# Reading an antibody interface on a PRC-barrel protein

The target is a PRC-barrel domain-containing protein from Pseudohalioglobus lutimaris, and the sequence used here may be one domain of it. The binding site combines arginines with hydrophobic side chains on strands and neighbouring loops.

Target sequence: MYLMKKQQPVVTSITRARFPQKRKLLGLRGRQLGDVECCGIDLRSGEVKYIELTTPGQNIRIAWCRVGIDEPSGAFRLLGDAGYN

The binder is an antibody Fv with a heavy and a light chain.

Starting design: VH: EVQLQESGPSLVKPSQTLSLTCSVTGDSITSRVWSWIRKFPGNKLEYMGYIDPKGNTEYHPSLKSRISITRDTSKNQYYLQLNSVTTEDTATYYCARTDDGYWGQGTSVTVSS VL: DIVLTQSPATLSVTPGDSVSLSCRASQSVLFLIHWYQQKSHESPRLLIKYASQKLSGIPSRFSGSGSGTDFTLSINSVETEDFGMYFCQQVFSWPETFGGGTKLEIK

Structure prediction before any mutation:
Amino acid sequence: MYLMKKQQPVVTSITRARFPQKRKLLGLRGRQLGDVECCGIDLRSGEVKYIELTTPGQNIRIAWCRVGIDEPSGAFRLLGDAGYN
Amino acid sequence: EVQLQESGPSLVKPSQTLSLTCSVTGDSITSRVWSWIRKFPGNKLEYMGYIDPKGNTEYHPSLKSRISITRDTSKNQYYLQLNSVTTEDTATYYCARTDDGYWGQGTSVTVSS
Amino acid sequence: DIVLTQSPATLSVTPGDSVSLSCRASQSVLFLIHWYQQKSHESPRLLIKYASQKLSGIPSRFSGSGSGTDFTLSINSVETEDFGMYFCQQVFSWPETFGGGTKLEIK
């Protein structure tokens, strides 16, 4: 089975990286929640694991699985209910 | 600045339609998202729904079958219609631009025989 | 729907006391909580957006904190004009929902 050889990610293998361009994260009704410049990448799998959201009040990590692309603008979009939007 | 004012009946009989008007001054109703929110006896608040700049609406799932939010851009007004009311719809109704905290004064509506 | 549970339901204090009001969400809402004050016969007044961002004109004695499921509104040295109801609202997922409120009253 092909999937049997996939290694599980190790926490220490996650590296903070910058996106080539800053993007907005959009919430409900297109609310601009902040800017995303950086992410966490699992170096072993090459998978993005989280994004870093910069807001006026605080910086927050958001799991990649909660993030979609707003096709018209190319911005990131926060998915509402987990995986169902 | 931006001001919102609710108007409409204070008493509605069960099974009738509740119709409210929000008159807006200080900004165009086509530039933002405009909402209806109600507060029940006992201080429970419910976000009933909104209308966006394009005229699209979104409604609370529990109200979807009987609520309508519309607007008249020439009058700078938007409206709430709630069909088939019961005594459980007794509440204070607010129009609001909640994203930046502009609310009307609220209008008390009683649903009673 | 996401349920917000506010505690305590009622908080009786003397002016000058410092207080904390709790809002707990039934699931994570990240930082997407707003706080409102509502006095008798008035409309809600937005105090804090996105857990910690005070709106212009809100006194420095108010502050907000928290993330995930647990959020706090703090009032340092309560003044007589602060008595009334306080509500939290989640703006993470539709339908947006409100907590049941905390009544801040004079002892």

Nothing here is measured in the lab: the structures and all effects on binding are computer predictions. Residues are numbered sequentially along each chain, without an antibody numbering scheme.

At the start, heavy V33 and Y50 lie against target R29, while heavy D99 and light E96 form salt bridges with target R29 and R31. Light L30, F31, L32, Y50 and F92 cover a hydrophobic surface that includes target L33, L53, I60, I62 and L78. Each round mutates the baseline, the best design so far, and is compared with it.

## Light CDR-L2 and target R31

Round 1. What happens with Y to D at position 50 of the light chain?

Result: Computed binding goes up, and this design becomes the baseline. Light Y50 rests on target L33, whereas D50 forms a salt bridge with target R31. Heavy D99 and light E96 give up their own bridges to that arginine, and light K49 now sits near it, a like charge. The gain despite these costs suggests that light position 50 is a particularly good place for R31's counter-charge.

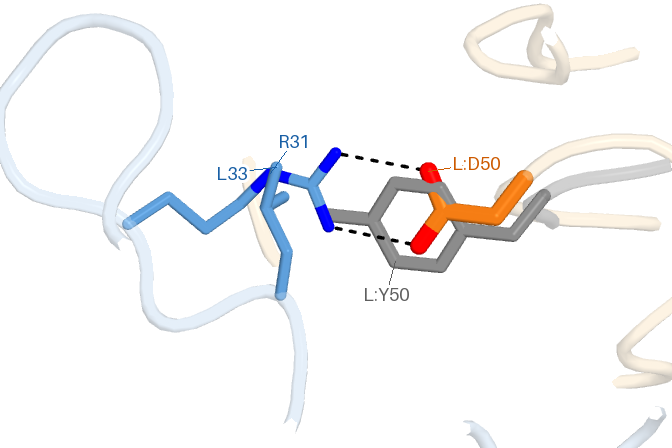
Light Y to D at position 50 beside target R31 and L33, with the old side chain in gray, the new one in orange and target residues in blue. Here and below, any dashes link polar atoms that lie close in one sampled model; the text goes by what most predictions agree on, which may be fewer bonds.

Round 2. What about V to H at heavy position 33, with D to Y at light position 50?

Result: The design is predicted to bind far worse and is dropped. Heavy H33 lies against target R29, as valine does. Light Y50 returns to target L33, and heavy D99 takes over the bridge to target R31. Undoing round 1 probably explains part of the loss, but the histidine's share is unknown.

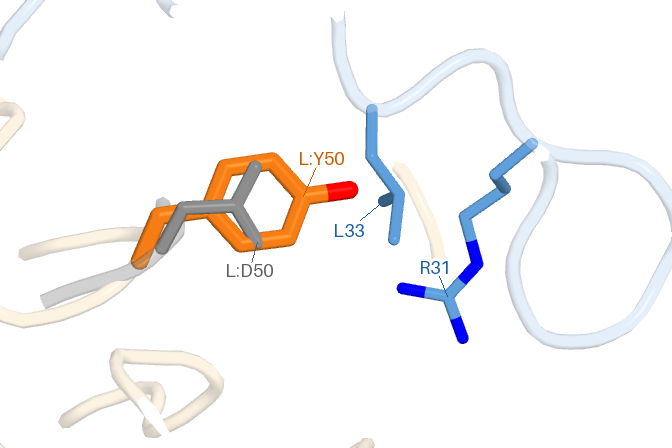
Light D to Y at position 50, with target R31 and L33.

## The edges of the site

Round 3. How does the light chain take F to L at position 92 and S to Y at position 93, both in CDR-L3?

Result: Computed binding goes down, so the baseline stays. Light L92 keeps the phenylalanine's contact with target L78 but loses target G80. Light S93 only grazes the target, while Y93 hydrogen-bonds to target R66 and D81 and lies against G80. The contacts do not explain the loss, and they show that extra hydrogen bonds need not improve a prediction.

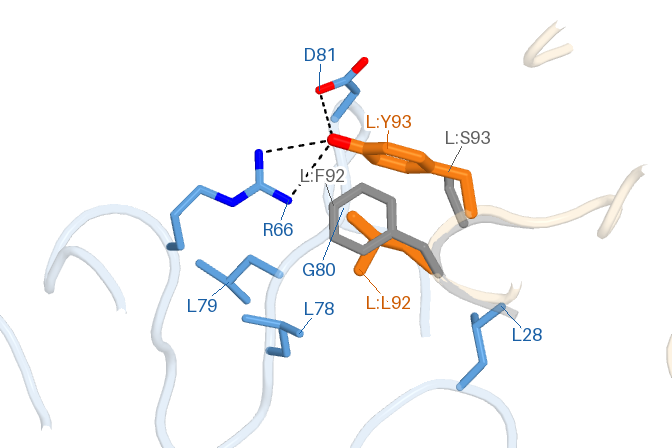
Light F to L at position 92 and S to Y at position 93, near target R66, L78, G80 and D81.

Round 4. What follows from V to Y at heavy position 33 and S to N at light position 52?

Result: This pair is predicted to bind better, and both mutations enter the baseline. Heavy Y33, in CDR-H1, meets target R29 as valine does, but an aromatic ring offers arginine's flat, charged end a broader surface. Light S52 has no stable contact, while N52 just brushes target G57 and Q58. Either mutation could be responsible.

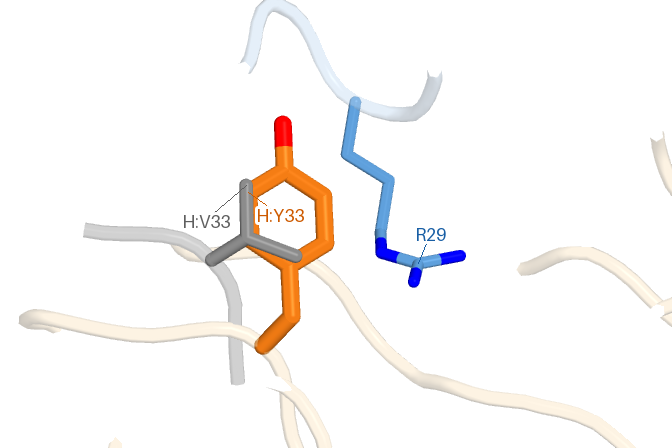
Heavy V to Y at position 33, with target R29.

## The light-chain loops

Round 5. Does L to I at position 30 of the light chain, in CDR-L1, make a difference?

Result: Computed binding is essentially unchanged, and the baseline keeps its leucine. Light L30 touches target I62 and L78, while I30 touches target I60 and I62. One hydrophobic contact replaces another, apparently an even trade.

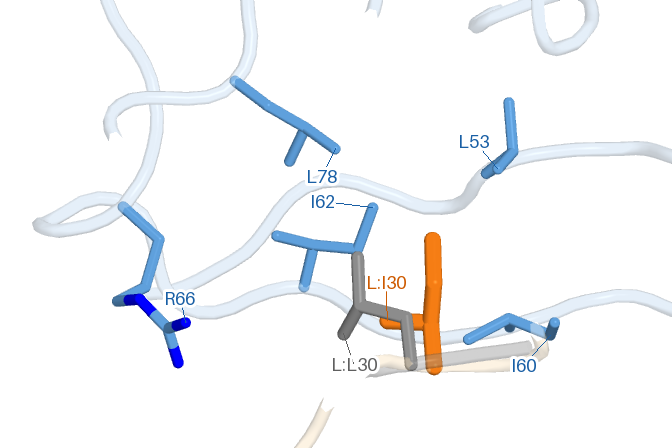
Light L to I at position 30, among target I60, I62 and L78.

Round 6. What do F to Y at position 31 and D to N at position 50 do in the light chain?

Result: Computed binding drops sharply, and neither is kept. Light Y31 retains the phenylalanine's contacts with target L53, T55 and I60 and adds a hydrogen bond to the backbone of target L33. Light N50 resembles aspartate in shape but lacks its charge, and it loses steady contact with the target. The missing salt bridge to target R31 is a likely cause, though the new hydroxyl may also suit its hydrophobic surroundings poorly.

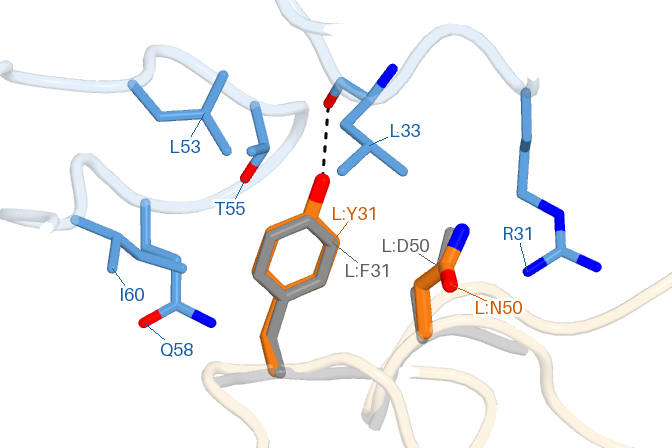
Light F to Y at position 31 and D to N at position 50, with target R31, L33, L53, T55 and I60.

Round 7. How do D to E at position 50 and S to D at position 93 fare in the light chain?

Result: The variant is predicted to bind worse and is set aside. Light E50 keeps the negative charge, yet only skims target R31 and L33, leaving heavy D99 to bridge R31. Light D93 sits against target G80, as serine does. Glutamate's extra carbon may misplace the charge, although this pair cannot separate the two effects.

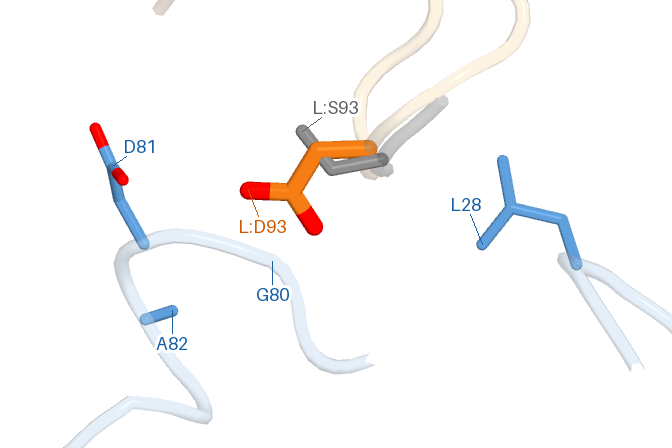
Light S to D at position 93, near target L28, G80 and D81.

## The heavy chain and target R29

Round 8. What is the effect of Y to R at heavy position 50, in CDR-H2?

Result: Computed binding falls steeply, leaving the baseline in place. Heavy Y50 lies against target R29, and with arginine there the complex cannot be modelled with confidence. Replacing an aromatic partner with a positive charge plausibly repels R29.

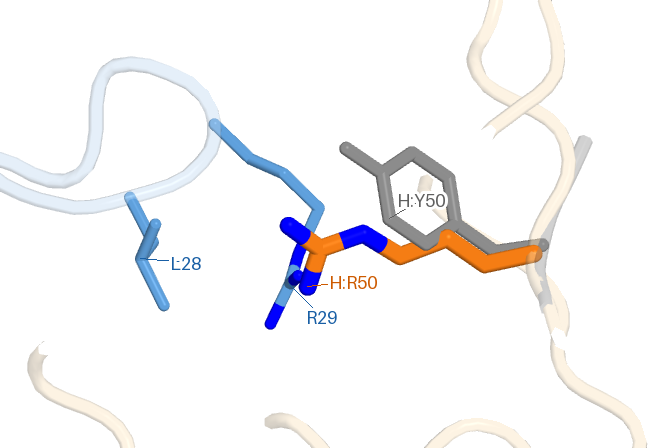
Heavy Y to R at position 50, with the variant laid onto the earlier design's pose beside target L28 and R29.

Round 9. What if the heavy chain carries Y to Q at position 33 and Y to W at position 50?

Result: It is predicted to bind much worse, so both tyrosines stay. Like the tyrosines, both new residues contact target R29, and heavy Q33 adds hydrogen bonds to it, including to its backbone. These contacts offer no clear explanation. Losing the ring at position 33 or crowding by tryptophan are both possible.

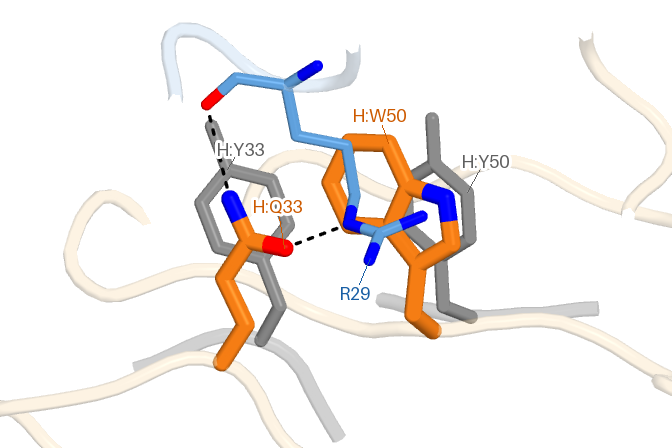
Heavy Y to Q at position 33 and Y to W at position 50, around target R29.

## Light CDR-L1 and the hydrophobic patch

Round 10. Where do L to Y at position 32 and S to T at position 93 of the light chain lead?

Result: Computed binding goes down a long way, and the pair is discarded. In the baseline, light L32 rests on target L33 and light S93 on target G80. The variant has no reliable pose from which to read new contacts. Tyrosine may be too bulky at position 32, but threonine could also contribute.

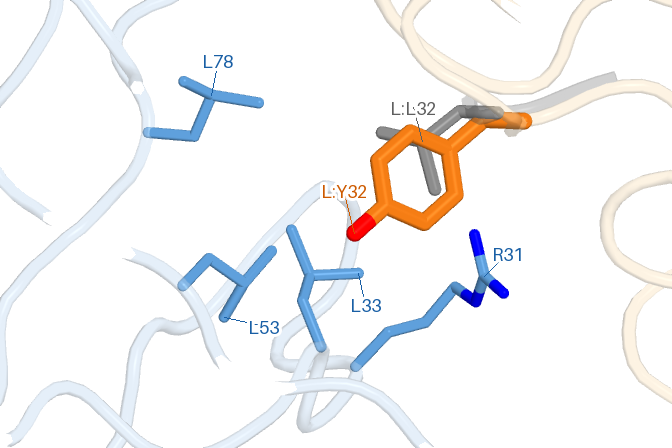
Light L to Y at position 32, with target R31, L33, L53 and L78.

Round 11. What comes of L to V at position 30 and F to S at position 92 in the light chain?

Result: The design is predicted to bind about as well as the baseline and does not replace it. Light V30 keeps target I62 and L78 and adds I60. Light S92 largely gives up the phenylalanine's contacts with target L78 and G80, while light S28 gains a backbone hydrogen bond with target R66. Position 92 seems not to need a ring, though gains and losses may be cancelling.

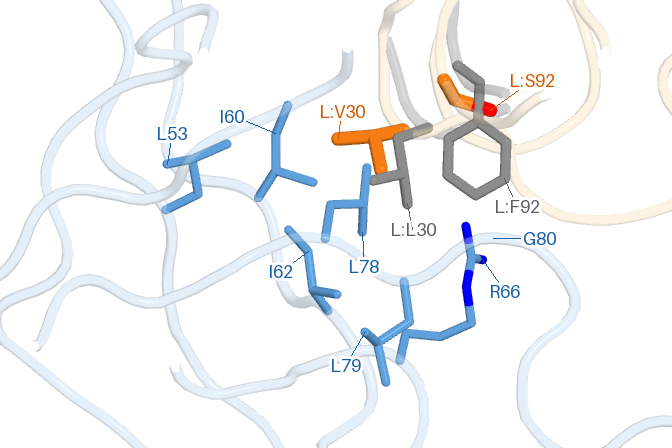
Light L to V at position 30 and F to S at position 92, with target I60, I62, R66, L78 and G80.

Round 12. And L to I at position 30 with F to L at position 92, again in the light chain?

Result: Computed binding goes up, and both mutations join the baseline. Light I30 holds target I62 and L78 and also reaches target R66. Light L92 stays on target L78 while leaving G80, and light N52 settles against target G57. Isoleucine alone makes no real difference in round 5, so the benefit may come from L92 or from the way the two share L78.

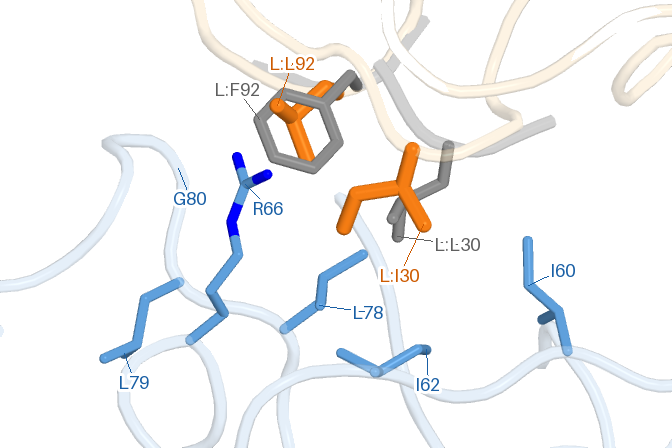
Light L to I at position 30 and F to L at position 92, beside target I62, R66, L78 and G80.

Round 13. How does the light chain respond to I to L at position 30 and D to Y at position 50?

Result: This version is predicted to bind far worse, and the baseline stands. Its pose is too uncertain to say what replaces light I30 on the hydrophobic patch or the bridge from light D50 to target R31. Rounds 1 and 5 point to the lost aspartate as the likelier cause.

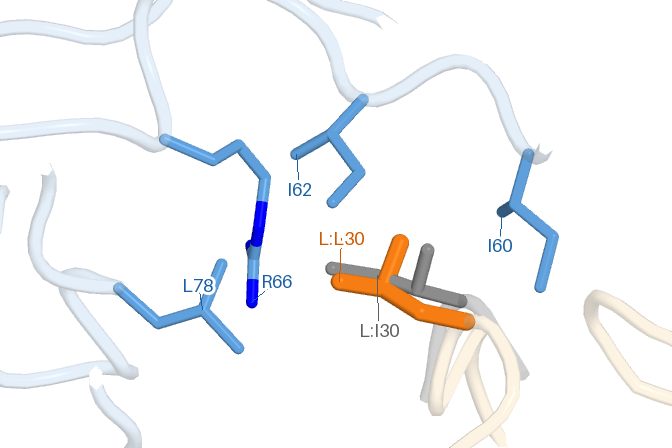
Light I to L at position 30, with target I60, I62, R66 and L78.

Round 14. What happens with I to D at position 30 and S to L at position 93 of the light chain?

Result: Computed binding is much lower, and neither mutation is carried forward. Light D30 forms a salt bridge with target R66 but abandons isoleucine's contacts with target I62 and L78. Light L93 meets target G80, as serine does. A charge beside this hydrophobic patch may cost more than the bridge returns, although leucine's role is not isolated.

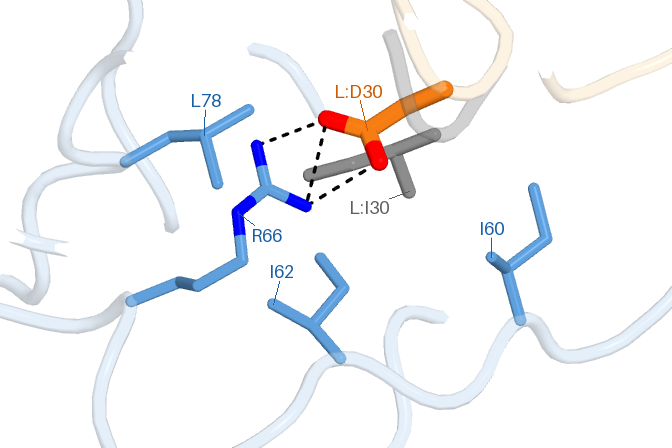
Light I to D at position 30, with target I60, I62, R66 and L78.

## Around target R29 and R31

Round 15. What do Y to R at position 33 and D to Y at position 99, in CDR-H3, do to the heavy chain's fit?

Result: Computed binding plunges, so the baseline is unchanged. Heavy Y33 normally lies against target R29 while heavy D99 bridges to it, and the variant yields no trustworthy pose. Adding a positive charge and removing a negative one probably both work against that arginine.

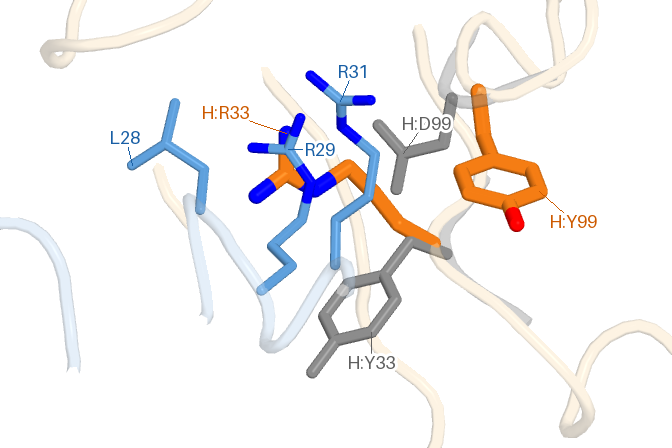
Heavy Y to R at position 33 and D to Y at position 99, with the variant laid onto the earlier design's pose near target R29 and R31.

Round 16. What does D to E at light position 50 do by itself?

Result: The design is predicted to bind worse, and aspartate stays. The salt bridge from light D50 to target R31 gives way to faint contacts with target R31, L33 and Q58. Heavy D99 bridges R31 instead, as in rounds 2, 6 and 7, again without making up the loss. Because the charge is unchanged, side-chain length appears to matter.

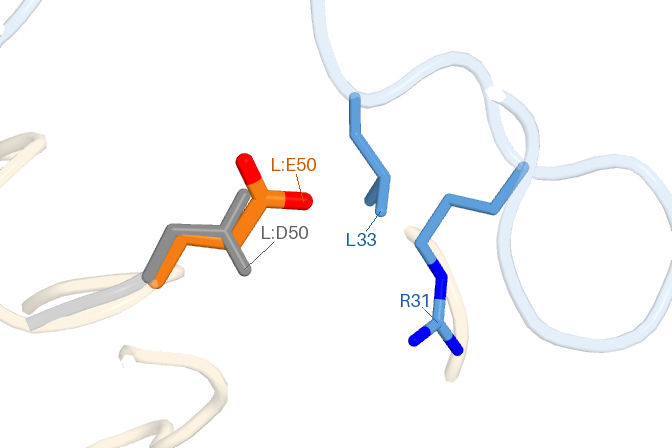
Light D to E at position 50, with target R31 and L33.

## What this target wants

The best design comes from round 12. It carries V to Y at heavy position 33, and in the light chain L to I at position 30, Y to D at position 50, S to N at position 52 and F to L at position 92. It is predicted to bind far better than the start, with a confidently modelled interface.

Final design: VH: EVQLQESGPSLVKPSQTLSLTCSVTGDSITSRYWSWIRKFPGNKLEYMGYIDPKGNTEYHPSLKSRISITRDTSKNQYYLQLNSVTTEDTATYYCARTDDGYWGQGTSVTVSS VL: DIVLTQSPATLSVTPGDSVSLSCRASQSVIFLIHWYQQKSHESPRLLIKDANQKLSGIPSRFSGSGSGTDFTLSINSVETEDFGMYFCQQVLSWPETFGGGTKLEIK

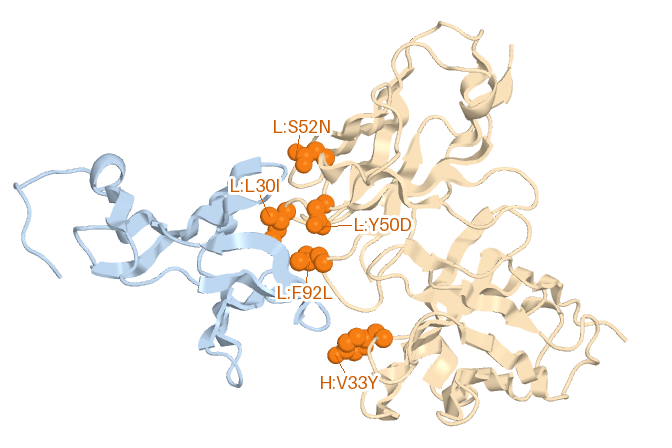
The whole final complex, with the target in pale blue, the binder in pale orange and the side chains that differ from the start as orange spheres.

At target R31, the predictions favor a short acid, light D50. Glutamate and tyrosine each do worse in direct comparisons, and asparagine does far worse as part of a pair.

At target R29, they favor aromatic rings and negative charge: heavy Y33 and Y50 against the arginine, with salt bridges from heavy D99 and light E96. Both designs that put an arginine here lose heavily.

On the hydrophobic surface, they favor nonpolar side chains: light I30 and L92 around target I62 and L78, light F31 on target L53, T55 and I60, and light L32 on target L33. At the edges, light N52 hydrogen-bonds to the backbone of target G57 and light S28 to target R66, though neither bond is tested alone.

The predictions discourage an acid at light position 30, tyrosine at light positions 31 or 32, and replacing light S93, with the caution that each is tried only alongside another mutation. Throughout, they favor well-placed charge and hydrophobic fit over simply adding polar contacts.